# Reshaping a nanobody against photosystem reaction center subunit H

The target is photosystem reaction center subunit H from an unclassified Bradyrhizobium, or possibly one domain of it.

Target sequence: MVAVKSRAFCILREFEQAQAELIGKAVALSDGKAGTVERLHLDEFHGLRIELGGHEGRWPVSTIKFAQT

Starting nanobody, 125 residues: DVQLVESGGGSVQAGGSLRLSCAASGKNVRLYIAGWFRQAPGKEREGVAAGDFRTGTTYYADSVKGRFTVSLDNAENTVYLQMNSLKPEDTALYYCAAVIEFDDPSGDYYSQHYWGQGTQVTVSS

Co-folded model of the target and the binder:
Amino acid sequence: MVAVKSRAFCILREFEQAQAELIGKAVALSDGKAGTVERLHLDEFHGLRIELGGHEGRWPVSTIKFAQT
Amino acid sequence: DVQLVESGGGSVQAGGSLRLSCAASGKNVRLYIAGWFRQAPGKEREGVAAGDFRTGTTYYADSVKGRFTVSLDNAENTVYLQMNSLKPEDTALYYCAAVIEFDDPSGDYYSQHYWGQGTQVTVSS
């Protein structure tokens, strides 16, 4: 996140990492919702967000409290 | 299914030029962010140049500024890398990377990251 001059590189690396680590994983959010991460979204304003199976909506990756390994 | 198709790599003498291209295949897809990374033997993969297809903004590693130019073609879902004044230290396997946005028929959307297959660039002294 420190590399302001290379924001696009940070987005590419961060999205790749989230995709590899989260897609298909069961997670629990800070508000108690739980489900399998099914899709990712890149929101211009809010950044990287996830979509959970069984729930409507998109949540910031920062709200993930537990992720199954 | 979506693929990033790279072309344009090869061997050149120092001081020469090459142009790489990377096109996204598939229906109802758009490049969101795309760029080029490279990896030389024994080194970590590093970012080279990238662009944001929504704003047109481009970004470069300090080591290539003034020599490399990234170009974006929204109509063709293609990112290009023009490499001028090539040096032996530019020798590497060059990878296209992109976050691609998919439009769902219901008007929803999602994104995925893809790598291209990599294309070798070799610069001889």
């Amino acid at each position: 996140m420190v590399a302001v001059k290379s924001r696009a590189f940070c987005i590419l690396r961060e999205f790749e990492q989230a995709q590899a680590e989260l897609i298909g994983k069961a997670v629990a959010l800070s508000d108690g919702k739980a489900g399998t991460v099914e899709r990712l979204h890149l929101d211009e304003f809010h950044g990287l967000r996830i979509e959970l199976g069984g729930h409507e909506g998109r949540w910031p990756v920062s709200t993930i409290k537990f992720a199954q390994t | 299914d979506v693929q990033l198709v790279e072309s344009g790599g090869g061997s050149v003498q120092a001081g020469g030029s090459l142009r790489l291209s990377c096109a996204a295949s598939g229906k109802n897809v758009r490049l969101y962010i795309a760029g080029w990374f490279r990896q030389a033997p024994g080194k970590e993969r590093e970012g080279v140049a990238a662009g944001d297809f929504r704003t047109g903004t481009t970004y470069y590693a300090d080591s290539v500024k003034g020599r490399f130019t990234v170009s974006l073609d929204n109509a063709e879902n293609t990112v290009y890398l023009q490499m001028n004044s090539l040096k032996p230290e530019d020798t590497a396997l060059y990878y296209c990377a992109a976050v691609i946005e998919f439009d769902d028929p219901s008007g929803d959307y999602y994104s995925q990251h893809y790598w291209g297959q990599g294309t070798q660039v070799t610069v001889s002294s």

The target site has two parts. A helix presents hydrophobic A8, F9, I11, L12 and F15 beside polar R13, E16 and Q19. Strands and loops supply backbone hydrogen-bond partners around L40, H41 and L42, along with charged R39, E44, E51 and R58.

All structures here are computed, and every statement about binding rests on prediction rather than measurement. Each round makes replacements in the incumbent, the best binder so far. Numbering is sequential along each chain and follows no antibody scheme.

## Round 1

Q: In the binder's CDR3 loop, Y109 rests on target R58 and hydrogen-bonds through its backbone to target H41, while Y110 lies against target R39. What follows from Y to G at position 109 and Y to L at position 110?

A: Predicted binding is sharply reduced, and no reliable pose emerges. Aromatic rings stack well on arginine, so losing them may matter, as may glycine's flexibility.

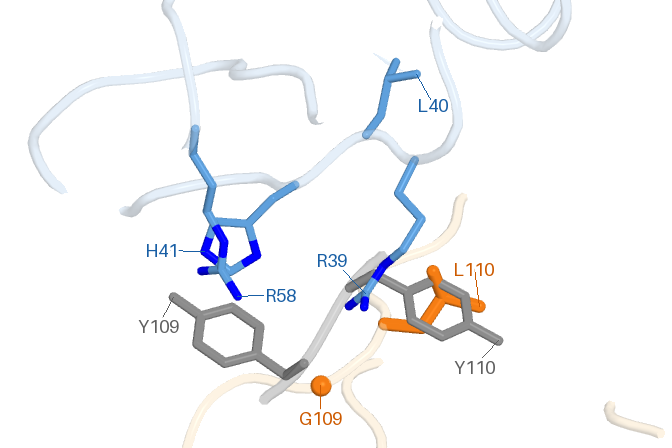
Y to G at position 109 and Y to L at position 110, with old side chains gray, new ones orange, and target R39, H41 and R58 blue. Dashes in these pictures mark polar contacts in a single prediction; a bond that most other predictions lack is treated as absent in the text.

## Round 2

Q: Binder A34, in CDR1, only grazes target L12. What does A to K at position 34 do?

A: Predicted affinity is far lower, and the binder's placement becomes uncertain. A long, charged side chain probably fits poorly beside the hydrophobic helix face.

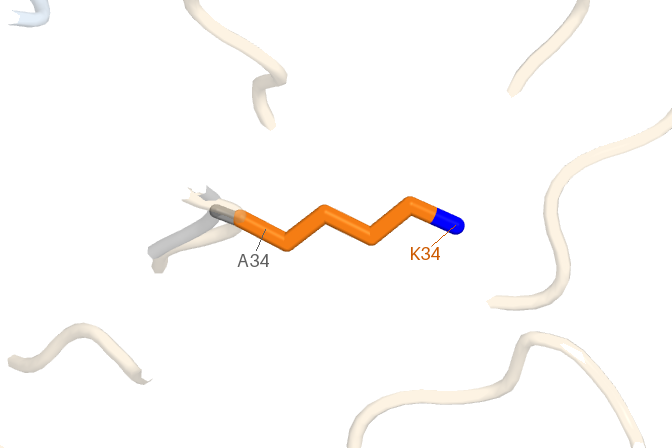
A to K at position 34, overlaid on the incumbent's pose, with no target residue close enough to draw.

## Round 3

Q: Binder Y32, in CDR1, touches target L42 and hydrogen-bonds to the backbone of target E44; Y110 meets target R39. How do Y to D at position 32 and Y to N at position 110 fare?

A: Predicted affinity decreases steeply, leaving no dependable pose. Both replacements trade a broad ring for a small polar group, which plausibly costs packing surface.

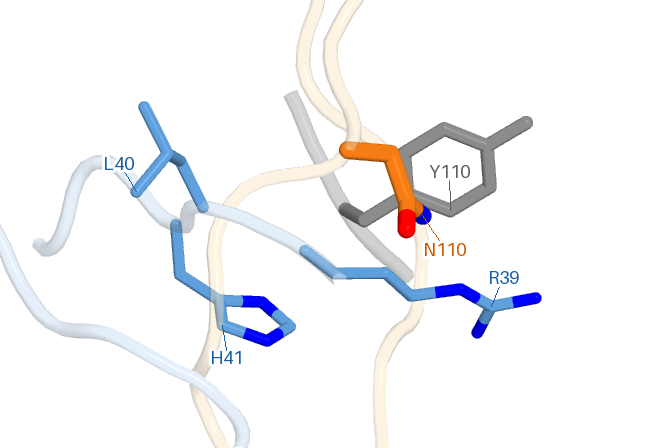
Y to N at position 110, overlaid on the incumbent's pose near target R39, L40 and H41.

## Round 4

Q: Binder G35 skims target L12, A50 contacts target F9, and Y109 meets target H41 and R58. Binder S111 touches target F15 and pairs backbones with target L40. What about G to E at position 35, A to L at position 50, Y to W at position 109 and S to E at position 111?

A: Predicted binding is greatly reduced, with no trustworthy complex to inspect. Every side chain grows, so crowding is possible, but no single culprit can be identified.

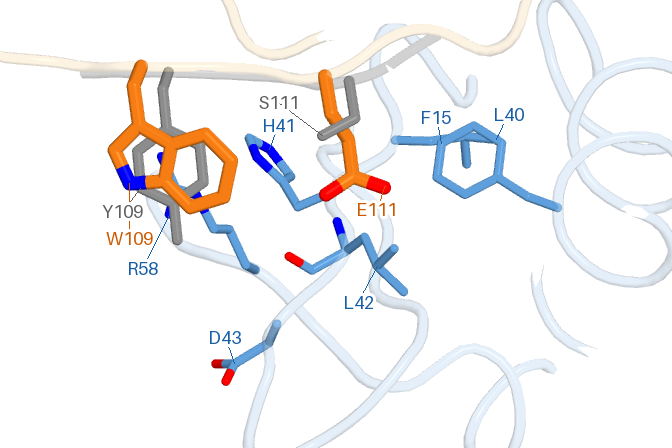
S to E at position 111 and Y to W at position 109, overlaid on the incumbent's pose near target F15, L40, H41 and R58.

## Round 5

Q: Binder I33, in CDR1, nestles against target A8, I11 and L12, and R54, in CDR2, forms a salt bridge with target E44. What comes of I to F at position 33 and R to T at position 54?

A: The pair gives much lower predicted affinity and an unresolved pose. Threonine cannot keep the salt bridge, and phenylalanine may fit the helix differently; either could contribute.

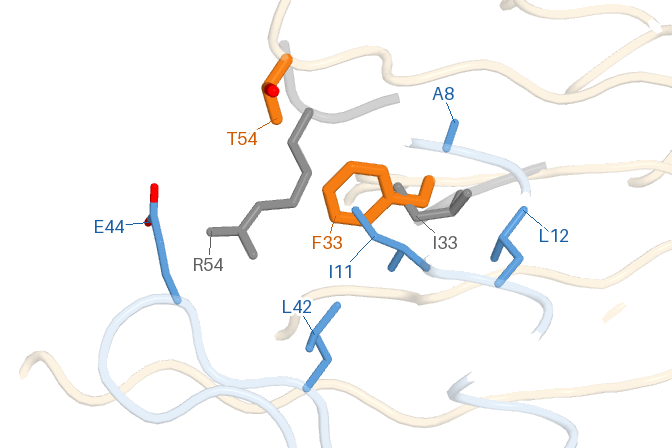
I to F at position 33 and R to T at position 54, with target A8, I11, L12 and E44.

## Round 6

Q: Binder Y32 and R54 both engage target E44, while D108 and Y109 meet target R58 through charge and packing, respectively. What happens with Y to G at position 32, R to T at position 54, D to G at position 108 and Y to F at position 109?

A: Predicted binding is heavily reduced, and the binder has no clear placement. Lost salt bridges and more flexible loops are reasonable suspects.

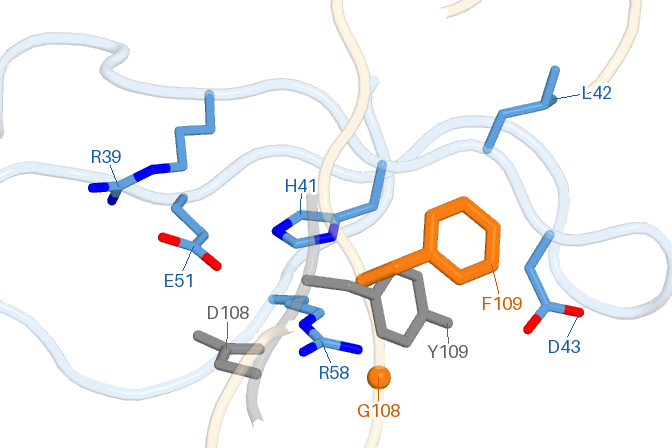
Y to F at position 109 and D to G at position 108, near target H41, E51 and R58.

## Round 7

Q: Binder Y59, in CDR2, leans on target A8, and Y110 on target R39. How do Y to W at position 59 and Y to D at position 110 compare?

A: Predicted affinity is much lower, without a convincing pose. Aspartate could attract arginine, but any such benefit seems outweighed by the lost ring or the bulkier tryptophan. The starting design remains the incumbent.

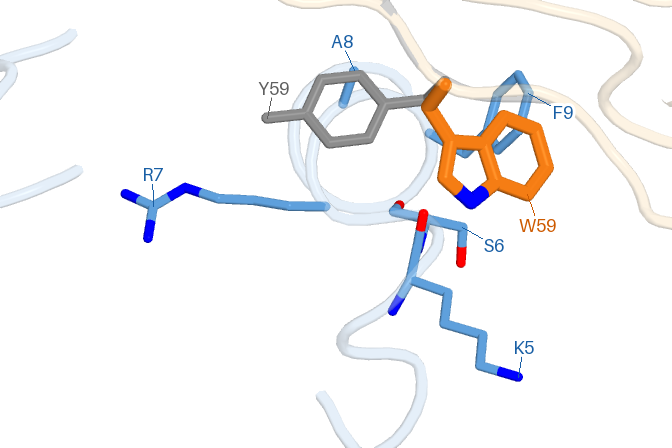
Y to W at position 59, overlaid on the incumbent's pose near target K5, A8 and F9.

## Round 8

Q: Binder I33 contacts target A8, I11 and L12. In CDR3, H113 lies across target L12, F15 and E16, hydrogen-bonding to that leucine's backbone. What do I to Y at position 33 and H to F at position 113 bring?

A: Predicted binding is improved, and both replacements carry forward. Y33 keeps the helix contacts and also reaches target L42. F113 loses histidine's side-chain hydrogen bond but retains its packing and its backbone bond to target Q19. Better coverage of hydrophobic surface is a likely reason, though the two contributions cannot be separated.

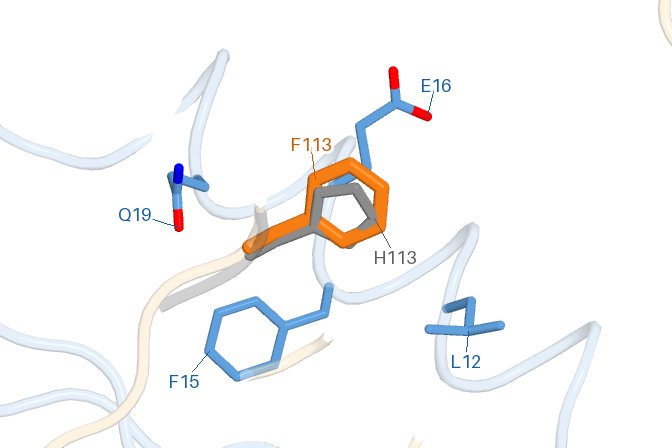
H to F at position 113, with target L12, F15, E16 and Q19.

## Round 9

Q: Binder V99, in CDR3, touches target F15. What is the effect of V to I at position 99?

A: Predicted affinity increases, and I99 joins the incumbent. It reaches target I11 and L12 as well as F15, although binder F37 loses contact with target F9. The extra carbon probably fills spare room against the hydrophobic helix face.

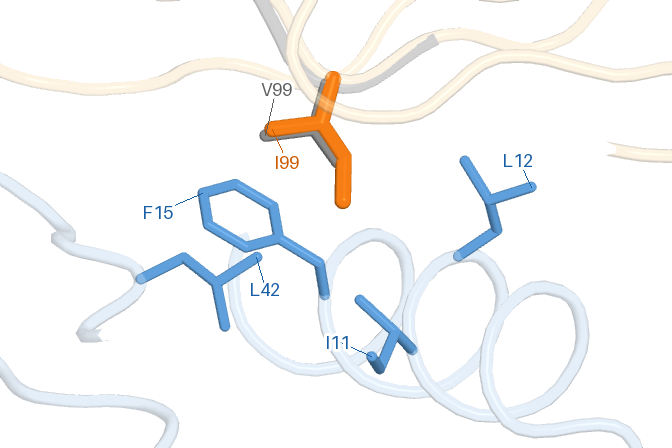
V to I at position 99, with target I11, L12, F15 and L42.

## Round 10

Q: Binder Y110 rests on target R39, while Q112 just brushes target F15 and Q19. Where do Y to W at position 110 and Q to R at position 112 lead?

A: The result is higher predicted affinity, so both are kept. Each new residue has the same partners as its predecessor, and the contacts do not explain the gain.

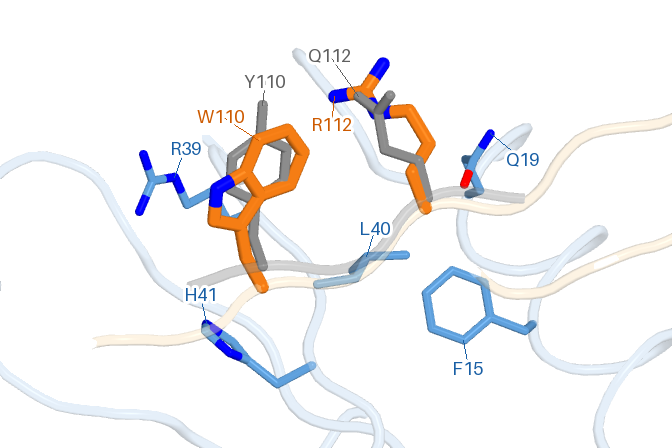
Y to W at position 110 and Q to R at position 112, near target F15, Q19 and R39.

## Round 11

Q: Binder A97, at the base of CDR3, scarcely reaches target L12. How does A to E at position 97 fare?

A: Predicted binding is reduced, and alanine stays. E97 presses on target L12 and forms a salt bridge with target R13, but also sits near negatively charged target E16. Repulsion and the cost of partly burying a charge may outweigh the bridge.

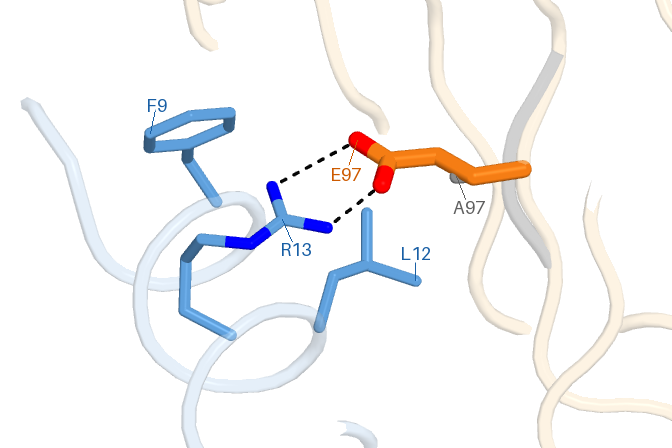
A to E at position 97, with target F9, L12 and R13.

## Round 12

Q: Binder Y33 spans the target's helix and L42, and F113 covers target L12, F15 and E16. Binder D104 now forms a salt bridge with target R39, which W110 also touches. What follows from Y to F at position 33, D to T at position 104, W to E at position 110 and F to S at position 113?

A: Predicted affinity decreases sharply. F33 no longer reaches target L42, and S113 gives up target L12 and E16. T104 and E110 both touch target R39, but neither forms a salt bridge. Thinner packing and the missing charge pair may share the blame.

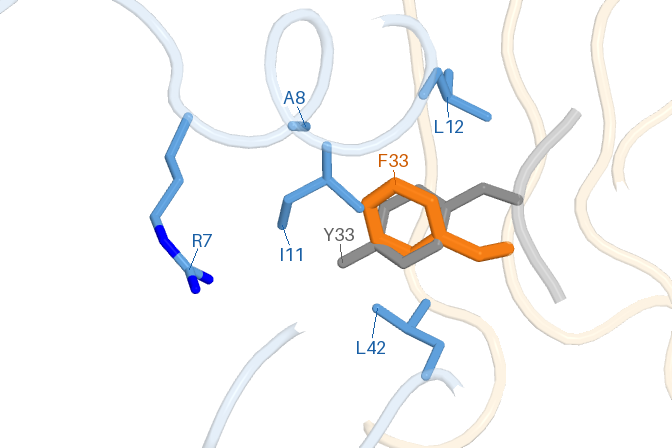
Y to F at position 33, with target A8, I11, L12 and L42.

## Round 13

Q: Binder T58, in CDR2, has no consistent target partner, whereas F113 sits on target L12, F15 and E16. What about T to N at position 58 and F to I at position 113?

A: Predicted affinity is far lower. I113 keeps those neighbours and adds packing against target Q19, while binder I99 loses target I11. These modest shifts hardly explain the drop. A flat ring may fit better than a branched chain, but N58 cannot be ruled out.

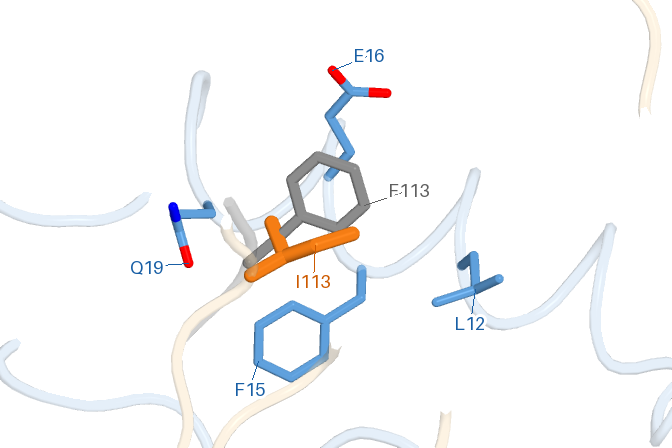
F to I at position 113, with target L12, F15, E16 and Q19.

## Round 14

Q: Binder Y32 contacts target L42, and S111 touches target F15 while pairing backbones with target L40. What do Y to I at position 32 and S to D at position 111 do?

A: Predicted binding is improved, making this the incumbent. I32 still meets target L42. D111 keeps serine's contacts, adds packing against target H41 and hydrogen-bonds to the backbone of target L42. Carboxylates are good acceptors for backbone NH groups, so this bond may help, though I32 could too. Nearby, target R39 switches its salt bridge from binder D104 to D108, and binder Y109 gains a hydrogen bond to target R58.

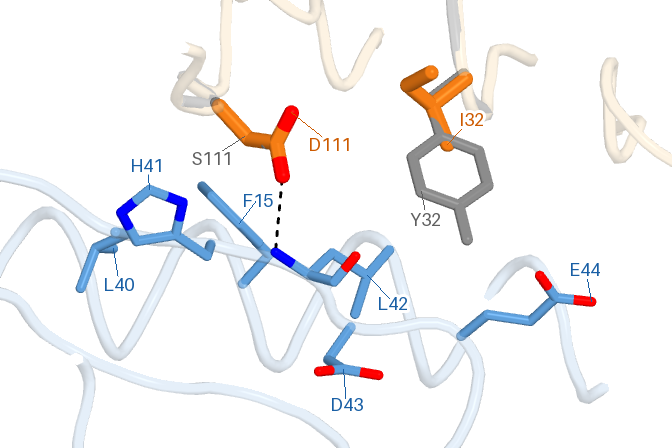
S to D at position 111 and Y to I at position 32, near target F15, L40, H41 and L42.

## Round 15

Q: Binder Y33 and F113 lie on the target helix, W110 on target R39, and D111 along target L40 to L42. What happens with Y to I at position 33, W to Y at position 110, D to S at position 111 and F to H at position 113?

A: Restoring these starting residues lowers predicted affinity, so the incumbent stands. I33 falls short of target L42, and S111 loses aspartate's extra contacts with target H41 and L42. Binder Y109 also loses packing and a hydrogen bond with target R58. These losses seem to outweigh gains elsewhere, such as binder I99 reaching target L42.

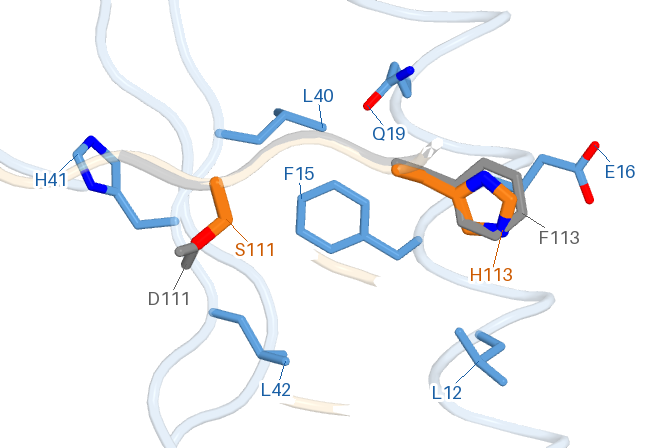
F to H at position 113 and D to S at position 111, near target L12, F15, H41 and L42.

## Round 16

Q: Binder F102 and P105, in CDR3, make no lasting target contact; Y109 hydrogen-bonds to target H41 and R58, and W110 meets target R39. What comes of F to I at position 102, P to S at position 105, Y to S at position 109 and W to Y at position 110?

A: Predicted affinity increases, and all four carry forward. I102 and S105 still lack steady partners, S109 only skims the target, and Y110 stays on target R39. Binder Y33 and R54 gain hydrogen bonds to the backbones of target A8 and L42, respectively, while D108 loses its bridge to target R39. The loop may let the binder settle differently, but the replaced residues' own contacts do not explain the gain.

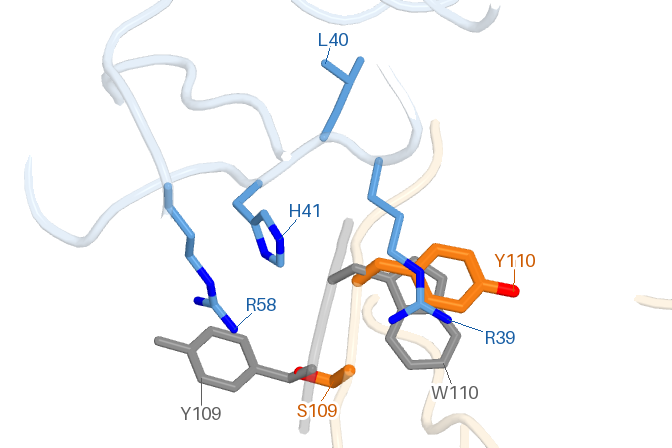
Y to S at position 109 and W to Y at position 110, near target R39, H41 and R58.

## Round 17

Q: Binder A34 grazes target L12, and D111 touches target F15 and H41 while bonding to the target backbone at L40 and L42. How do A to L at position 34 and D to W at position 111 fare?

A: Predicted binding is greatly reduced, and neither is kept. L34 still hardly reaches target L12. W111 retains target F15 and L40 and leans on target L42, but loses the hydrogen bond there and the contact with target H41. Binder I32 and Y33 also lose contacts, suggesting that added bulk at either position disturbs CDR1.

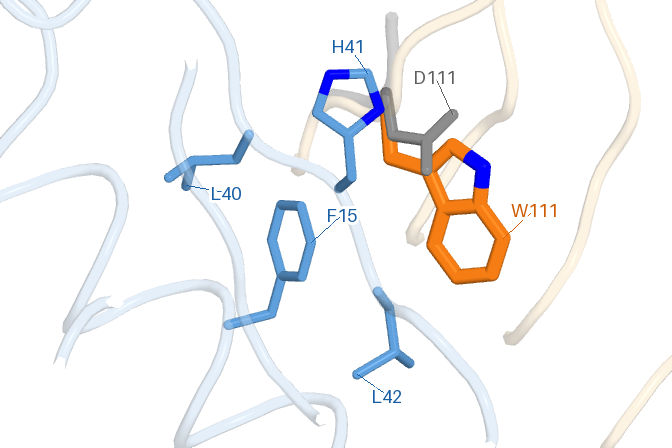
D to W at position 111, with target F15, L40, H41 and L42.

## What this target wants

The best design is the incumbent from round 16, with far higher predicted affinity than the start and a confidently modelled interface. It carries I32, Y33, I99, I102, S105, S109, D111, R112 and F113.

Final sequence: DVQLVESGGGSVQAGGSLRLSCAASGKNVRLIYAGWFRQAPGKEREGVAAGDFRTGTTYYADSVKGRFTVSLDNAENTVYLQMNSLKPEDTALYYCAAIIEIDDSSGDSYDRFYWGQGTQVTVSS

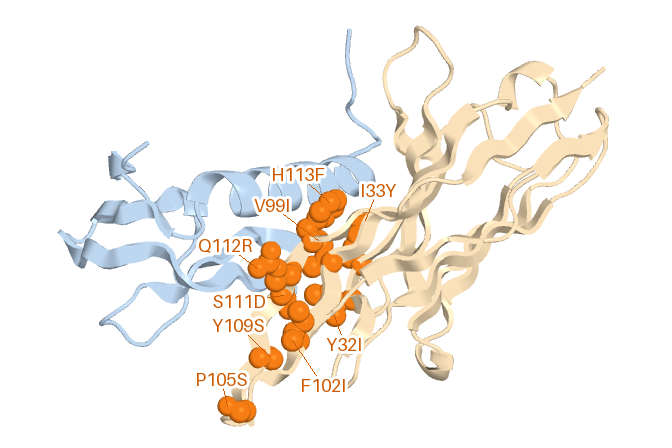
The whole final complex, with the target pale blue, the binder pale orange and side chains that differ from the start as orange spheres.

On the target helix, the predictions favor broad hydrophobic coverage: tyrosine at binder position 33, isoleucine at 99 and phenylalanine at 113. Only I99's benefit is shown in isolation. Binder F37, A50, Y59 and W115 complete this face.

Along the target strands, the favored design has a compact hydrogen-bond acceptor, aspartate, at binder position 111, and an aromatic ring at 110 against target R39. Binder position 32 supplies nonpolar surface to target L42, while R54 bonds to that residue's backbone. Acidic binder D104 and D108 pair with target R39 and R58. A ring at binder position 109 appears dispensable in the final loop.

The predictions argue against lysine at binder position 34 and glutamate at 97, even though the latter makes a salt bridge. Less certainly, because these replacements come in groups, they disfavor nonaromatic residues at 110 or 113 and large side chains at 111.